Reading an antibody interface on RimM

The binder covers a patch of strands and adjoining loops on the bacterial 16S rRNA processing protein RimM, where charged side chains lie among hydrophobic ones. All structures and outcomes here are computed predictions, not measurements.

Target sequence: MSELEKDEFYNKDLIGCSVFSEESKCFGKIVRILETKSGALLEVYNNNTTYLIPLNKSFVMAININDKALVIKNLEKIASL

Starting antibody Fv: VH: EVQLVESGGGLVQPGKSLKLSCEASGFTLSKYTMHWVRQAPGRGLESVAYIYSDPSIQKYADAVKGRFTVSRDNAKNLLFLQMNILKSEDTAMYYCAREEHGLDYWGQGTMVTVSS VL: DIQMTQSPSSLPASLGDRVTINCQASQDIMDLLNWYQQKPGKAPKLLIYYEDNLADGVPSRFSGSGSGRDSSFTISSLESEDIGSYYCQQMYGSPITFGPGTKLEIK

The two are predicted to dock like this:
Amino acid sequence: MSELEKDEFYNKDLIGCSVFSEESKCFGKIVRILETKSGALLEVYNNNTTYLIPLNKSFVMAININDKALVIKNLEKIASL
Amino acid sequence: EVQLVESGGGLVQPGKSLKLSCEASGFTLSKYTMHWVRQAPGRGLESVAYIYSDPSIQKYADAVKGRFTVSRDNAKNLLFLQMNILKSEDTAMYYCAREEHGLDYWGQGTMVTVSS
Amino acid sequence: DIQMTQSPSSLPASLGDRVTINCQASQDIMDLLNWYQQKPGKAPKLLIYYEDNLADGVPSRFSGSGSGRDSSFTISSLESEDIGSYYCQQMYGSPITFGPGTKLEIK
């Protein structure tokens, strides 16, 4: 494993990525990242609305930077945030 | 050094329009969410509008929805606020501000007075 | 919209005092709460971001804490240059909103 400057690369590189369910349904794209002490929140834009998704293993299953894609789960819990 | 300079304020009559500008220097405007915040004389701060790095995404306070439009010209390092159908309650100092973990840089403001 | 309240609205204090200002949101704001100082005739200045992070160049006598809906801002030992108004601001909901402000005065 090579040492990368991951915080700069990973978080900023996520802006513009599309967000998909496990069933490949597209839920929008990441438009802003808010970095709190308990972790990053991804703000996803879809249909004139934005949603905040925690960047953690409870919500984010996979990140493919080269394809500009994320796969998420637990979508029903996002509105309660 | 980061600088934000607002302009375009003045005295206008109710029902008229005014367009504010904010010129940014010392940073790459296109990478930042940018804000307009106002303060009526003797009163507190009120968020007016903000525009994401994707300029098609904008947010507005309820009091200005449908009347104000925020926009940006990243190539010219300019942020704009188009204010239509102005009301006396829009009288305020208008600030532009950059967002990085909060509103970390502010301009000096431009005064808008809406009076008949 | 998320409503923000601040207490007290006005706070007279003596030099060297420990000063605390409270802020409450109408719902959980997930630590997305900032504090600003505004001196008379000047633009606001960011002091604290995301509950407890000190902004660059801000003296260590300033601090923030809190979670959920409740946040507080503290000046450990008041100095004369700290006079002004202090505003909290949430960034969780759309639109973002500010508290009504607290005026800090020497006396």

H: and L: mark the binder's heavy and light chains, each numbered sequentially rather than by an antibody scheme. Unprefixed residues belong to the target. Each round mutates the running best, initially the starting Fv, and is compared with it.

1. I need a binder at least as good as the running best. Does H:p.Ile57Met clear that bar? Yes, and it is predicted to surpass it. In CDR-H2, isoleucine rests against Val31 and Tyr45; methionine keeps Tyr45 and trades Val31 for Lys29. H:Tyr52 moves from Arg32 to Tyr45, the H:Gln58 backbone hydrogen-bonds to Tyr45, and H:Lys59 switches its hydrogen bond from Thr50 to the Asn48 backbone. The longer side chain may seat the loop better, despite the loss of H:Asp54's salt bridge to Lys29. The mutation is carried forward.

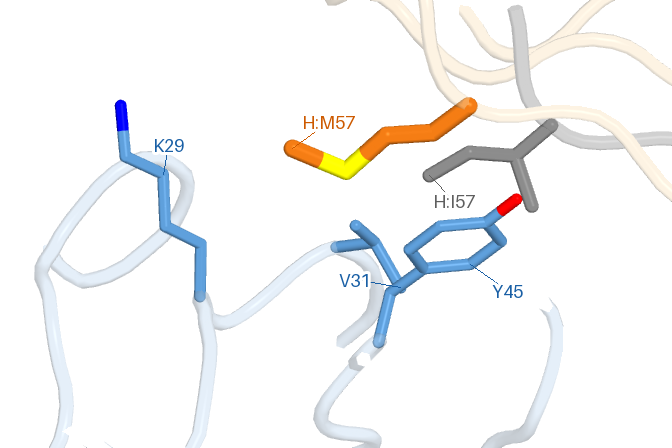
H:p.Ile57Met with Lys29, Val31 and Tyr45; in close-ups the old side chain is gray, the new one orange and target residues blue. The close-ups each come from a single predicted structure, whose polar contacts are dashed; some don't hold up in repeat predictions, and the text doesn't count them.

2. Might L:p.Leu32Ile make this a weaker binder? Not weaker, just about equivalent in the prediction. Both isomers lie against Leu34 and Thr36 from CDR-L1, so this spot seems to accept either hydrophobic shape. Leucine stays.

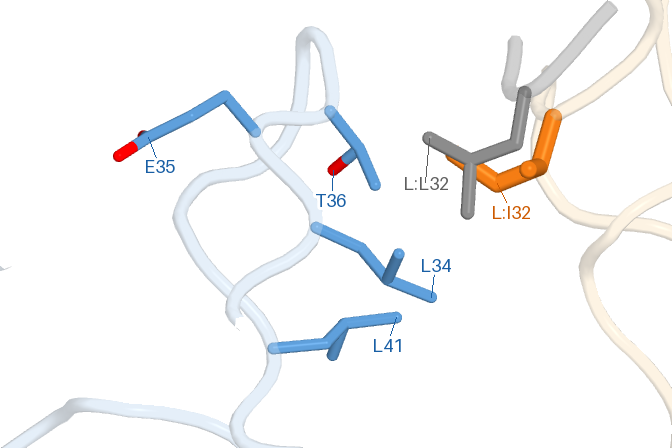
L:p.Leu32Ile with Leu34, Glu35, Thr36 and Leu41.

3. Is the predicted effect of H:p.Ser56Asp on affinity positive, negative or null? Positive. Serine and aspartate both merely graze Tyr45 from CDR-H2, so the contacts do not explain the gain. Aspartate joins the running best.

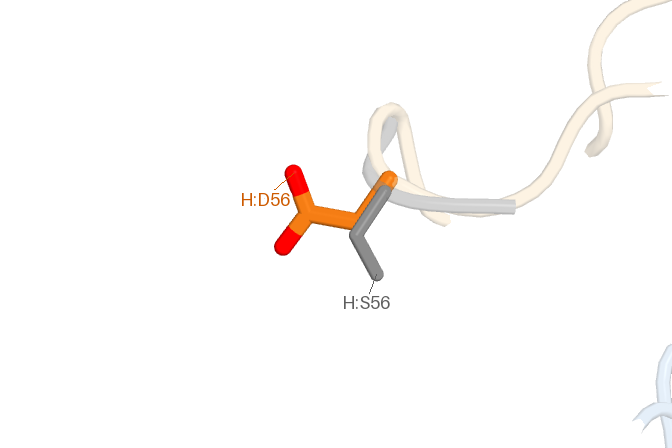
H:p.Ser56Asp, with no target residue close enough to draw.

4. Does L:p.Asp31Glu at least equal the running best? Yes, it is predicted to match it. The CDR-L1 aspartate leans on Lys37, while the longer glutamate holds no lasting contact with the target. That contact appears dispensable, but aspartate stays.

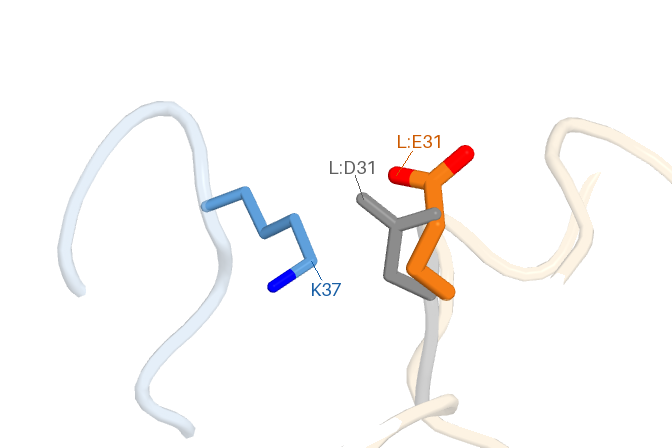
L:p.Asp31Glu with Lys37.

5. Would H:p.Met57Thr weaken binding? Yes, the model gives a weaker binder. Threonine touches Val31 and Tyr45, as isoleucine did, and H:Asp54 regains its salt bridge. However, H:Tyr52 leaves Tyr45, and the hydrogen bonds of H:Gln58 and H:Lys59 are lost. A short, beta-branched residue seems to undo the loop arrangement of round 1, so methionine stays.

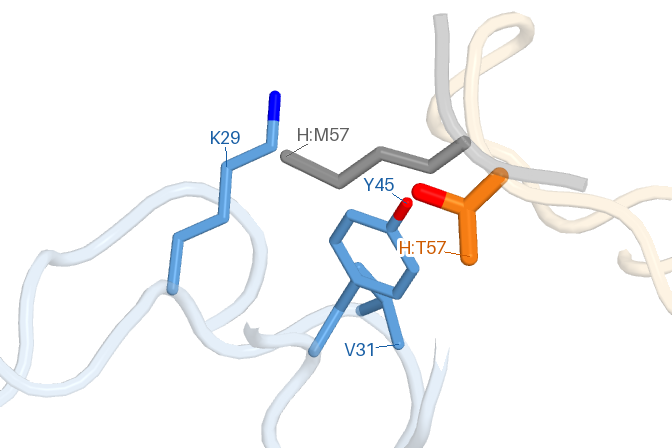
H:p.Met57Thr with Lys29, Val31 and Tyr45.

6. Is the computed effect of L:p.Leu32Lys positive, negative or null? Strongly negative. Lysine keeps leucine's contacts with Leu34 and Thr36 and adds a hydrogen bond to the Glu35 backbone, but L:Asp31 loses Lys37 and L:Tyr50 loses Glu35. Placing a charge against this partly hydrophobic surface probably costs more than the bond repays. Leucine stays.

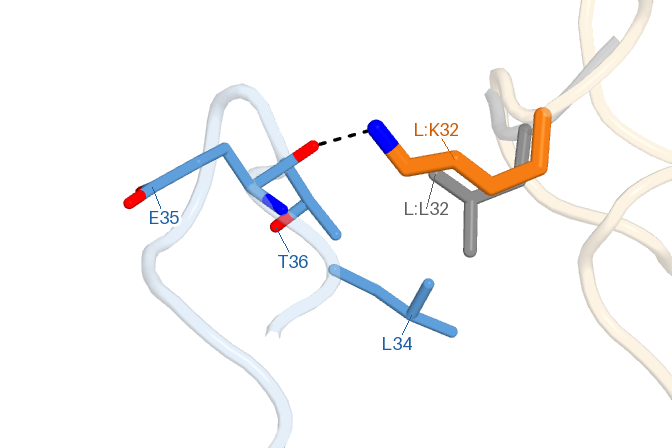
L:p.Leu32Lys with Leu34, Glu35 and Thr36.

7. Does the H:p.Glu99Gln variant clear the bar? No, it is predicted to fall far short. The CDR-H3 glutamate forms a salt bridge with Arg32. Glutamine is similar in size but neutral, and the variant cannot be placed reliably on the target, leaving its contacts uncertain. The charge pair likely anchors the complex, and glutamate stays.

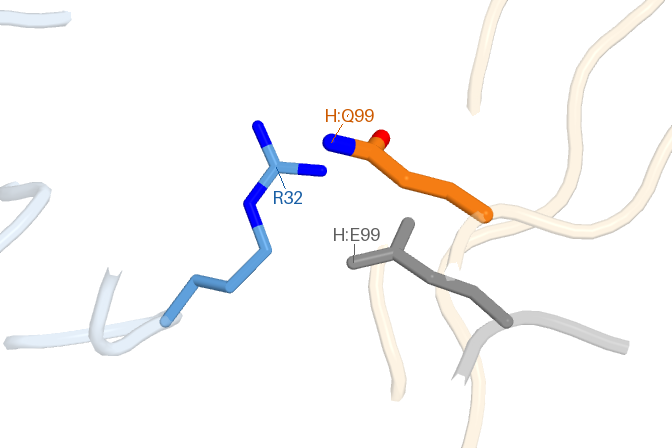
H:p.Glu99Gln with Arg32.

8. Might L:p.Tyr92Glu make this a weaker binder? Yes, weaker by prediction. The CDR-L3 tyrosine covers Leu41 and Leu52. Glutamate retains only Leu52, while L:Met30 picks up Leu41. An aromatic ring presumably suits these leucines better than a carboxylate does, and tyrosine stays.

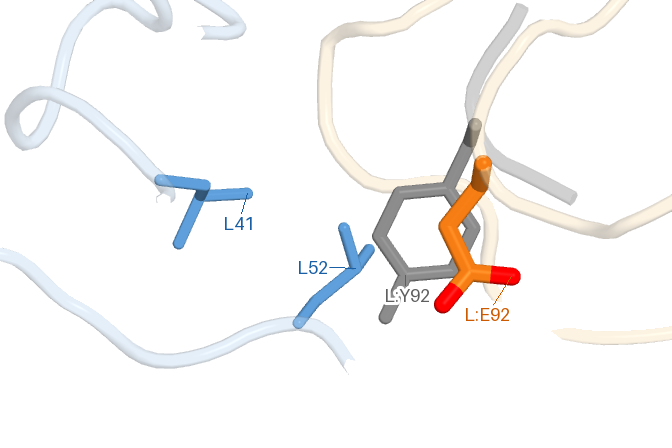
L:p.Tyr92Glu with Leu41 and Leu52.

9. Is the expected effect of L:p.Asp52Trp on affinity positive, negative or null? Negative. The CDR-L2 aspartate makes a salt bridge with Lys37, which tryptophan can only lie against. L:Asp31 also loses Lys37, while H:Tyr52 gains Arg32. Bulk seems a poor substitute for charge beside this loop lysine, so aspartate stays.

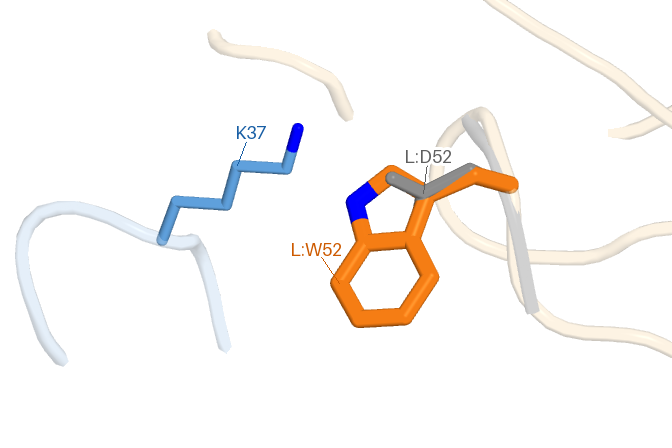
L:p.Asp52Trp with Lys37.

10. Is H:p.Tyr50Arg at least as good as the running best? No, the prediction puts it far behind. The CDR-H2 tyrosine only brushes Arg32. Arginine forms a salt bridge with Glu43 but brings its positive charge close to Arg32. Contacts shift in both chains, with L:Asp31 replacing L:Asp52 as the salt-bridge partner of Lys37. Repulsion plausibly outweighs the new pairing, and tyrosine stays.

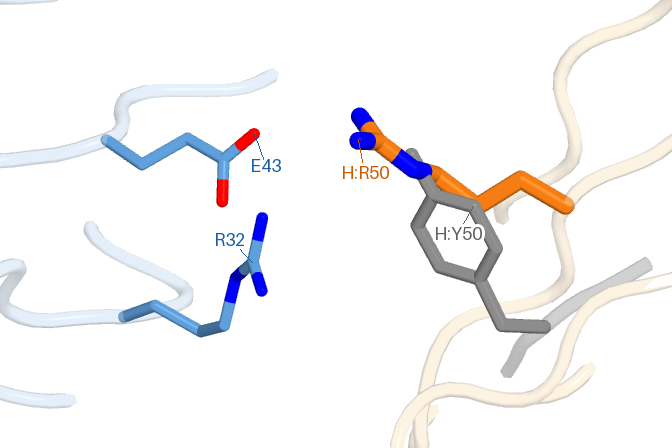
H:p.Tyr50Arg with Arg32 and Glu43.

11. Would H:p.Thr33Ser weaken binding? Yes, the modelled binder is much weaker. Both residues scarcely reach Arg32 from CDR-H1, yet the pose shifts. H:Tyr50 and H:Tyr52 gain hydrogen bonds to Arg32 and Thr50 respectively, while H:Lys59 loses its bond to Asn48 and L:Asp52 its salt bridge. Threonine's methyl group may brace the surrounding binding surface, and threonine stays.

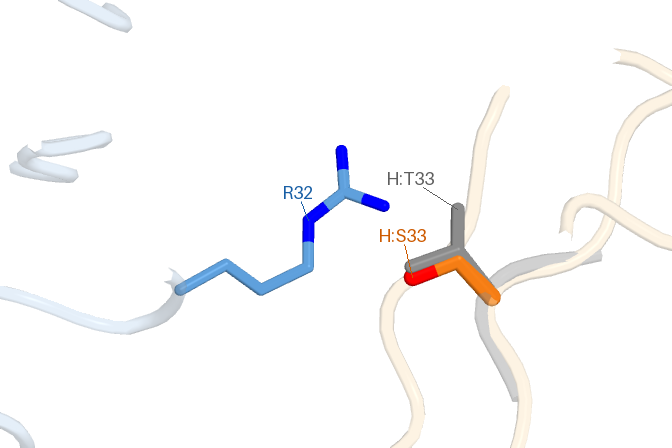
H:p.Thr33Ser with Arg32, the old binder laid onto the new pose.

12. Is the predicted effect of H:p.Met57Tyr positive, negative or null? About null. Tyrosine touches Val31 and Tyr45 rather than Lys29 and Tyr45, and the hydrogen bonds of H:Gln58 and H:Lys59 survive. This suggests that a side chain with enough reach beside Tyr45 matters more than contact with Lys29. Methionine stays.

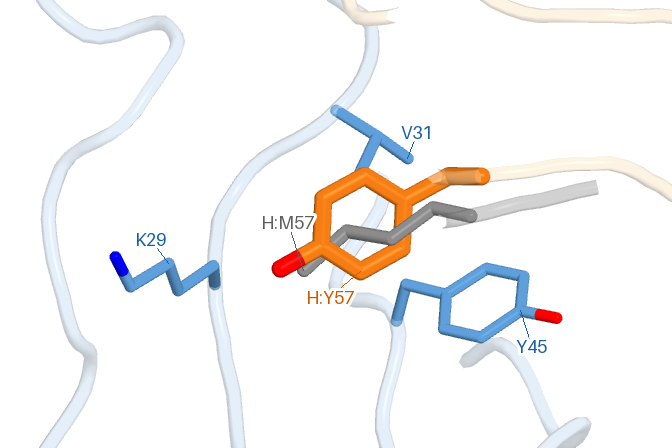
H:p.Met57Tyr with Lys29, Val31 and Tyr45.

13. Does the L:p.Leu33Val variant clear the bar? Yes, and the model places it ahead. Neither residue makes sustained contact with the target, but the CDR-L1 neighbours L:Met30 and L:Asp31 now reach Thr36, while L:Tyr92 lets go of Leu41. The smaller side chain may act indirectly, letting the loop settle against the target. Valine is carried forward.

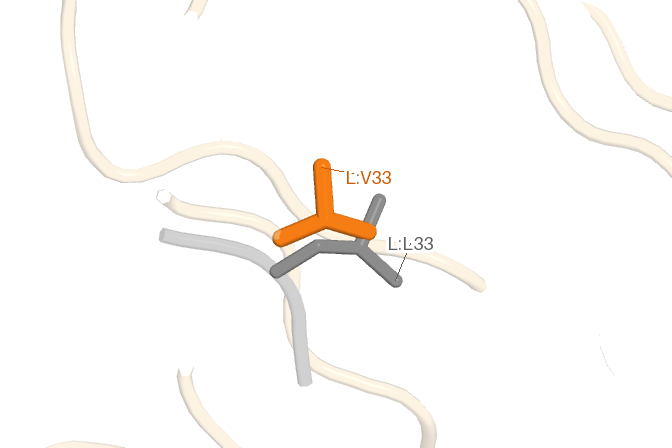
L:p.Leu33Val, with no target residue close enough to draw.

14. Might H:p.Thr33Val make this a weaker binder? Not weaker, just roughly equivalent as computed. Both residues skim Val31 and Arg32, and H:Tyr52 gains packing against Arg32 and Glu43. Valine keeps threonine's branched shape without its hydroxyl, whereas serine did the reverse, so shape appears to be what counts. Threonine stays.

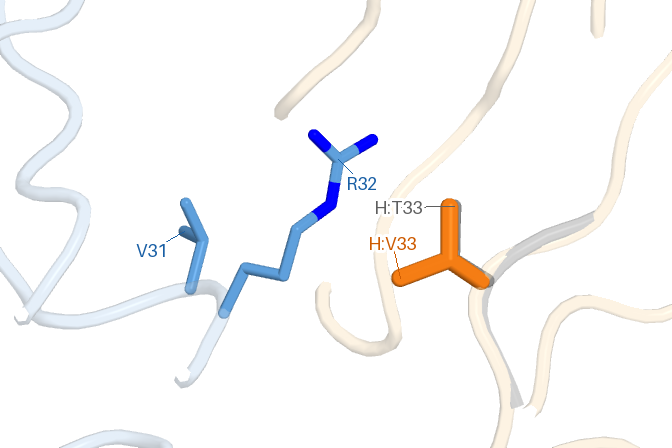
H:p.Thr33Val with Val31 and Arg32.

15. Is the modelled effect of L:p.Glu51Asp on affinity positive, negative or null? Essentially null. Either acid in CDR-L2 has only a glancing contact with Lys37. L:Asp31 loses its hold on Thr36 and Lys37, while L:Met91 gains Arg32 and L:Tyr92 regains Leu41, changes that may offset each other. Glutamate stays.

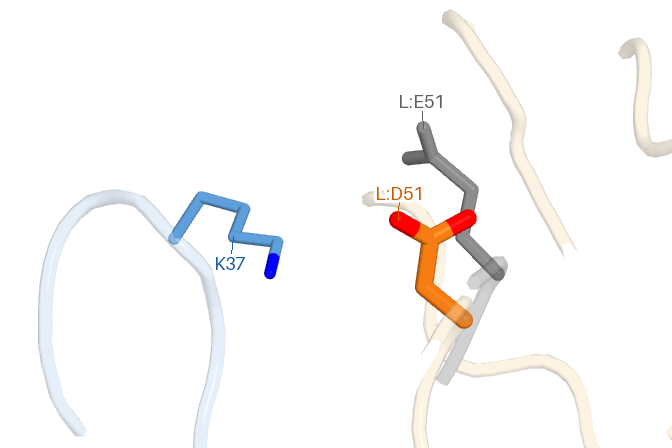
L:p.Glu51Asp with Lys37.

16. Does L:p.Tyr50Trp at least equal the running best? Yes, it is expected to match it. The CDR-L2 tyrosine lies against Glu35, and tryptophan extends that contact to Leu34 with no clear benefit. Either ring seems adequate, and tyrosine stays.

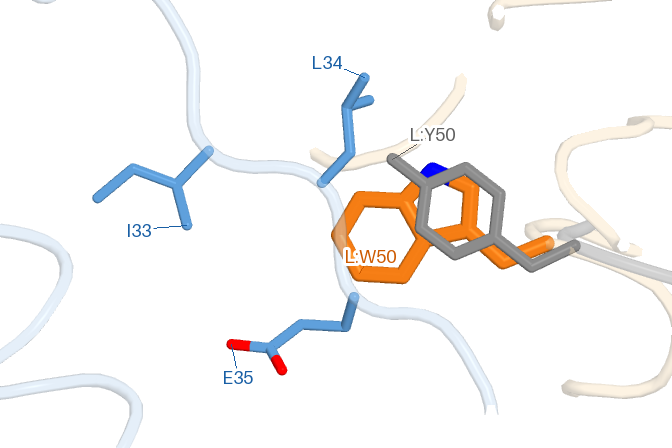
L:p.Tyr50Trp with Ile33, Leu34 and Glu35.

17. Would H:p.Gln58Lys weaken binding? No, predicted binding is about the same. This CDR-H2 position hydrogen-bonds to Tyr45 through its backbone, which lysine supplies just as glutamine does. That probably explains the tolerance, and glutamine stays.

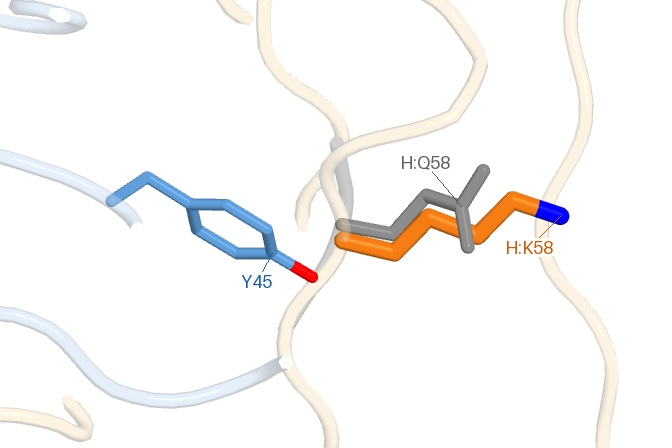
H:p.Gln58Lys with Tyr45.

18. Is the predicted effect of H:p.Tyr52Asn positive, negative or null? Strongly negative. The CDR-H2 tyrosine nestles against Val31 and Tyr45 and hydrogen-bonds to Glu43, whereas asparagine hardly reaches Val31. H:Gln58 and H:Lys59 lose their hydrogen bonds too, and a new salt bridge from H:Asp56 to Lys29 does not compensate. The ring likely organizes the whole loop, and tyrosine stays.

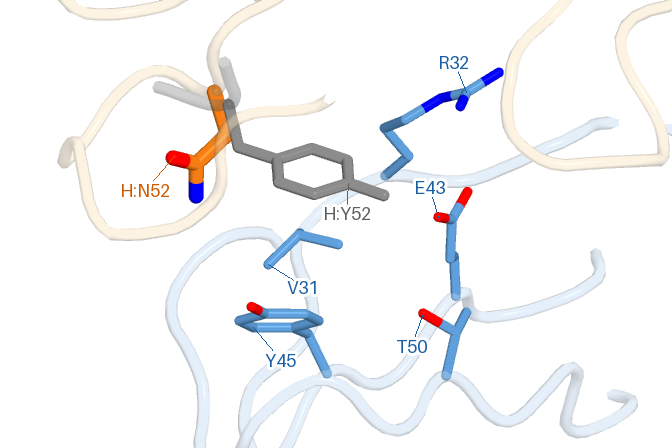
H:p.Tyr52Asn with Val31, Arg32, Glu43, Tyr45 and Thr50.

The best design overall carries H:p.Ser56Asp/H:p.Ile57Met/L:p.Leu33Val. It is predicted to bind far better than the start, with a confidently modelled interface.

Final antibody Fv: VH: EVQLVESGGGLVQPGKSLKLSCEASGFTLSKYTMHWVRQAPGRGLESVAYIYSDPDMQKYADAVKGRFTVSRDNAKNLLFLQMNILKSEDTAMYYCAREEHGLDYWGQGTMVTVSS VL: DIQMTQSPSSLPASLGDRVTINCQASQDIMDLVNWYQQKPGKAPKLLIYYEDNLADGVPSRFSGSGSGRDSSFTISSLESEDIGSYYCQQMYGSPITFGPGTKLEIK

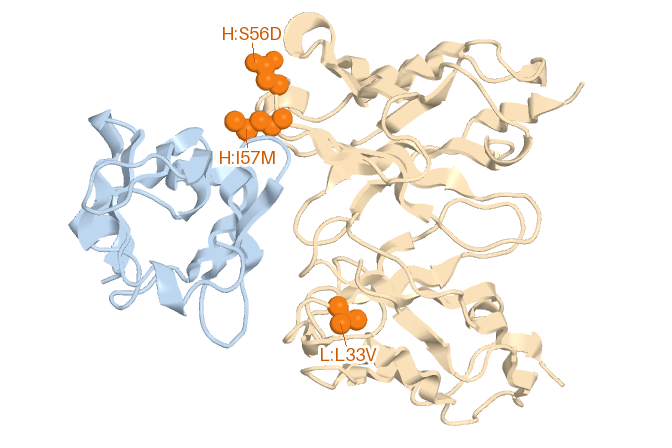
The final complex, with the target pale blue, the binder pale orange and the side chains that differ from the start as orange spheres.

What does this target want from a binder? On the heavy chain, the predictions favor an acid at H:99 to pair with Arg32, and tyrosine at H:52 to span Val31 and Tyr45 and bond to Glu43. They favor a long side chain, methionine or tyrosine, at H:57, accompanied by hydrogen bonds from the H:58 backbone to Tyr45 and from H:Lys59 to the Asn48 backbone.

On the light chain, they favor leucine or isoleucine at L:32 against Leu34 and Thr36, aspartate at L:52 for Lys37, and tyrosine at L:92 over Leu52. Either tyrosine or tryptophan serves at L:50 beside Glu35. Positions with little or no target contact matter too: the models prefer threonine or valine at H:33, aspartate at H:56 and valine at L:33.

The predictions disfavor removing the acids that pair with Arg32 and Lys37, adding positive charge beside Arg32, putting charged residues against the target's leucines, and shrinking H:33, H:52 or H:57. A new hydrogen bond or salt bridge is no guarantee of better predicted binding when the contacts around it give way.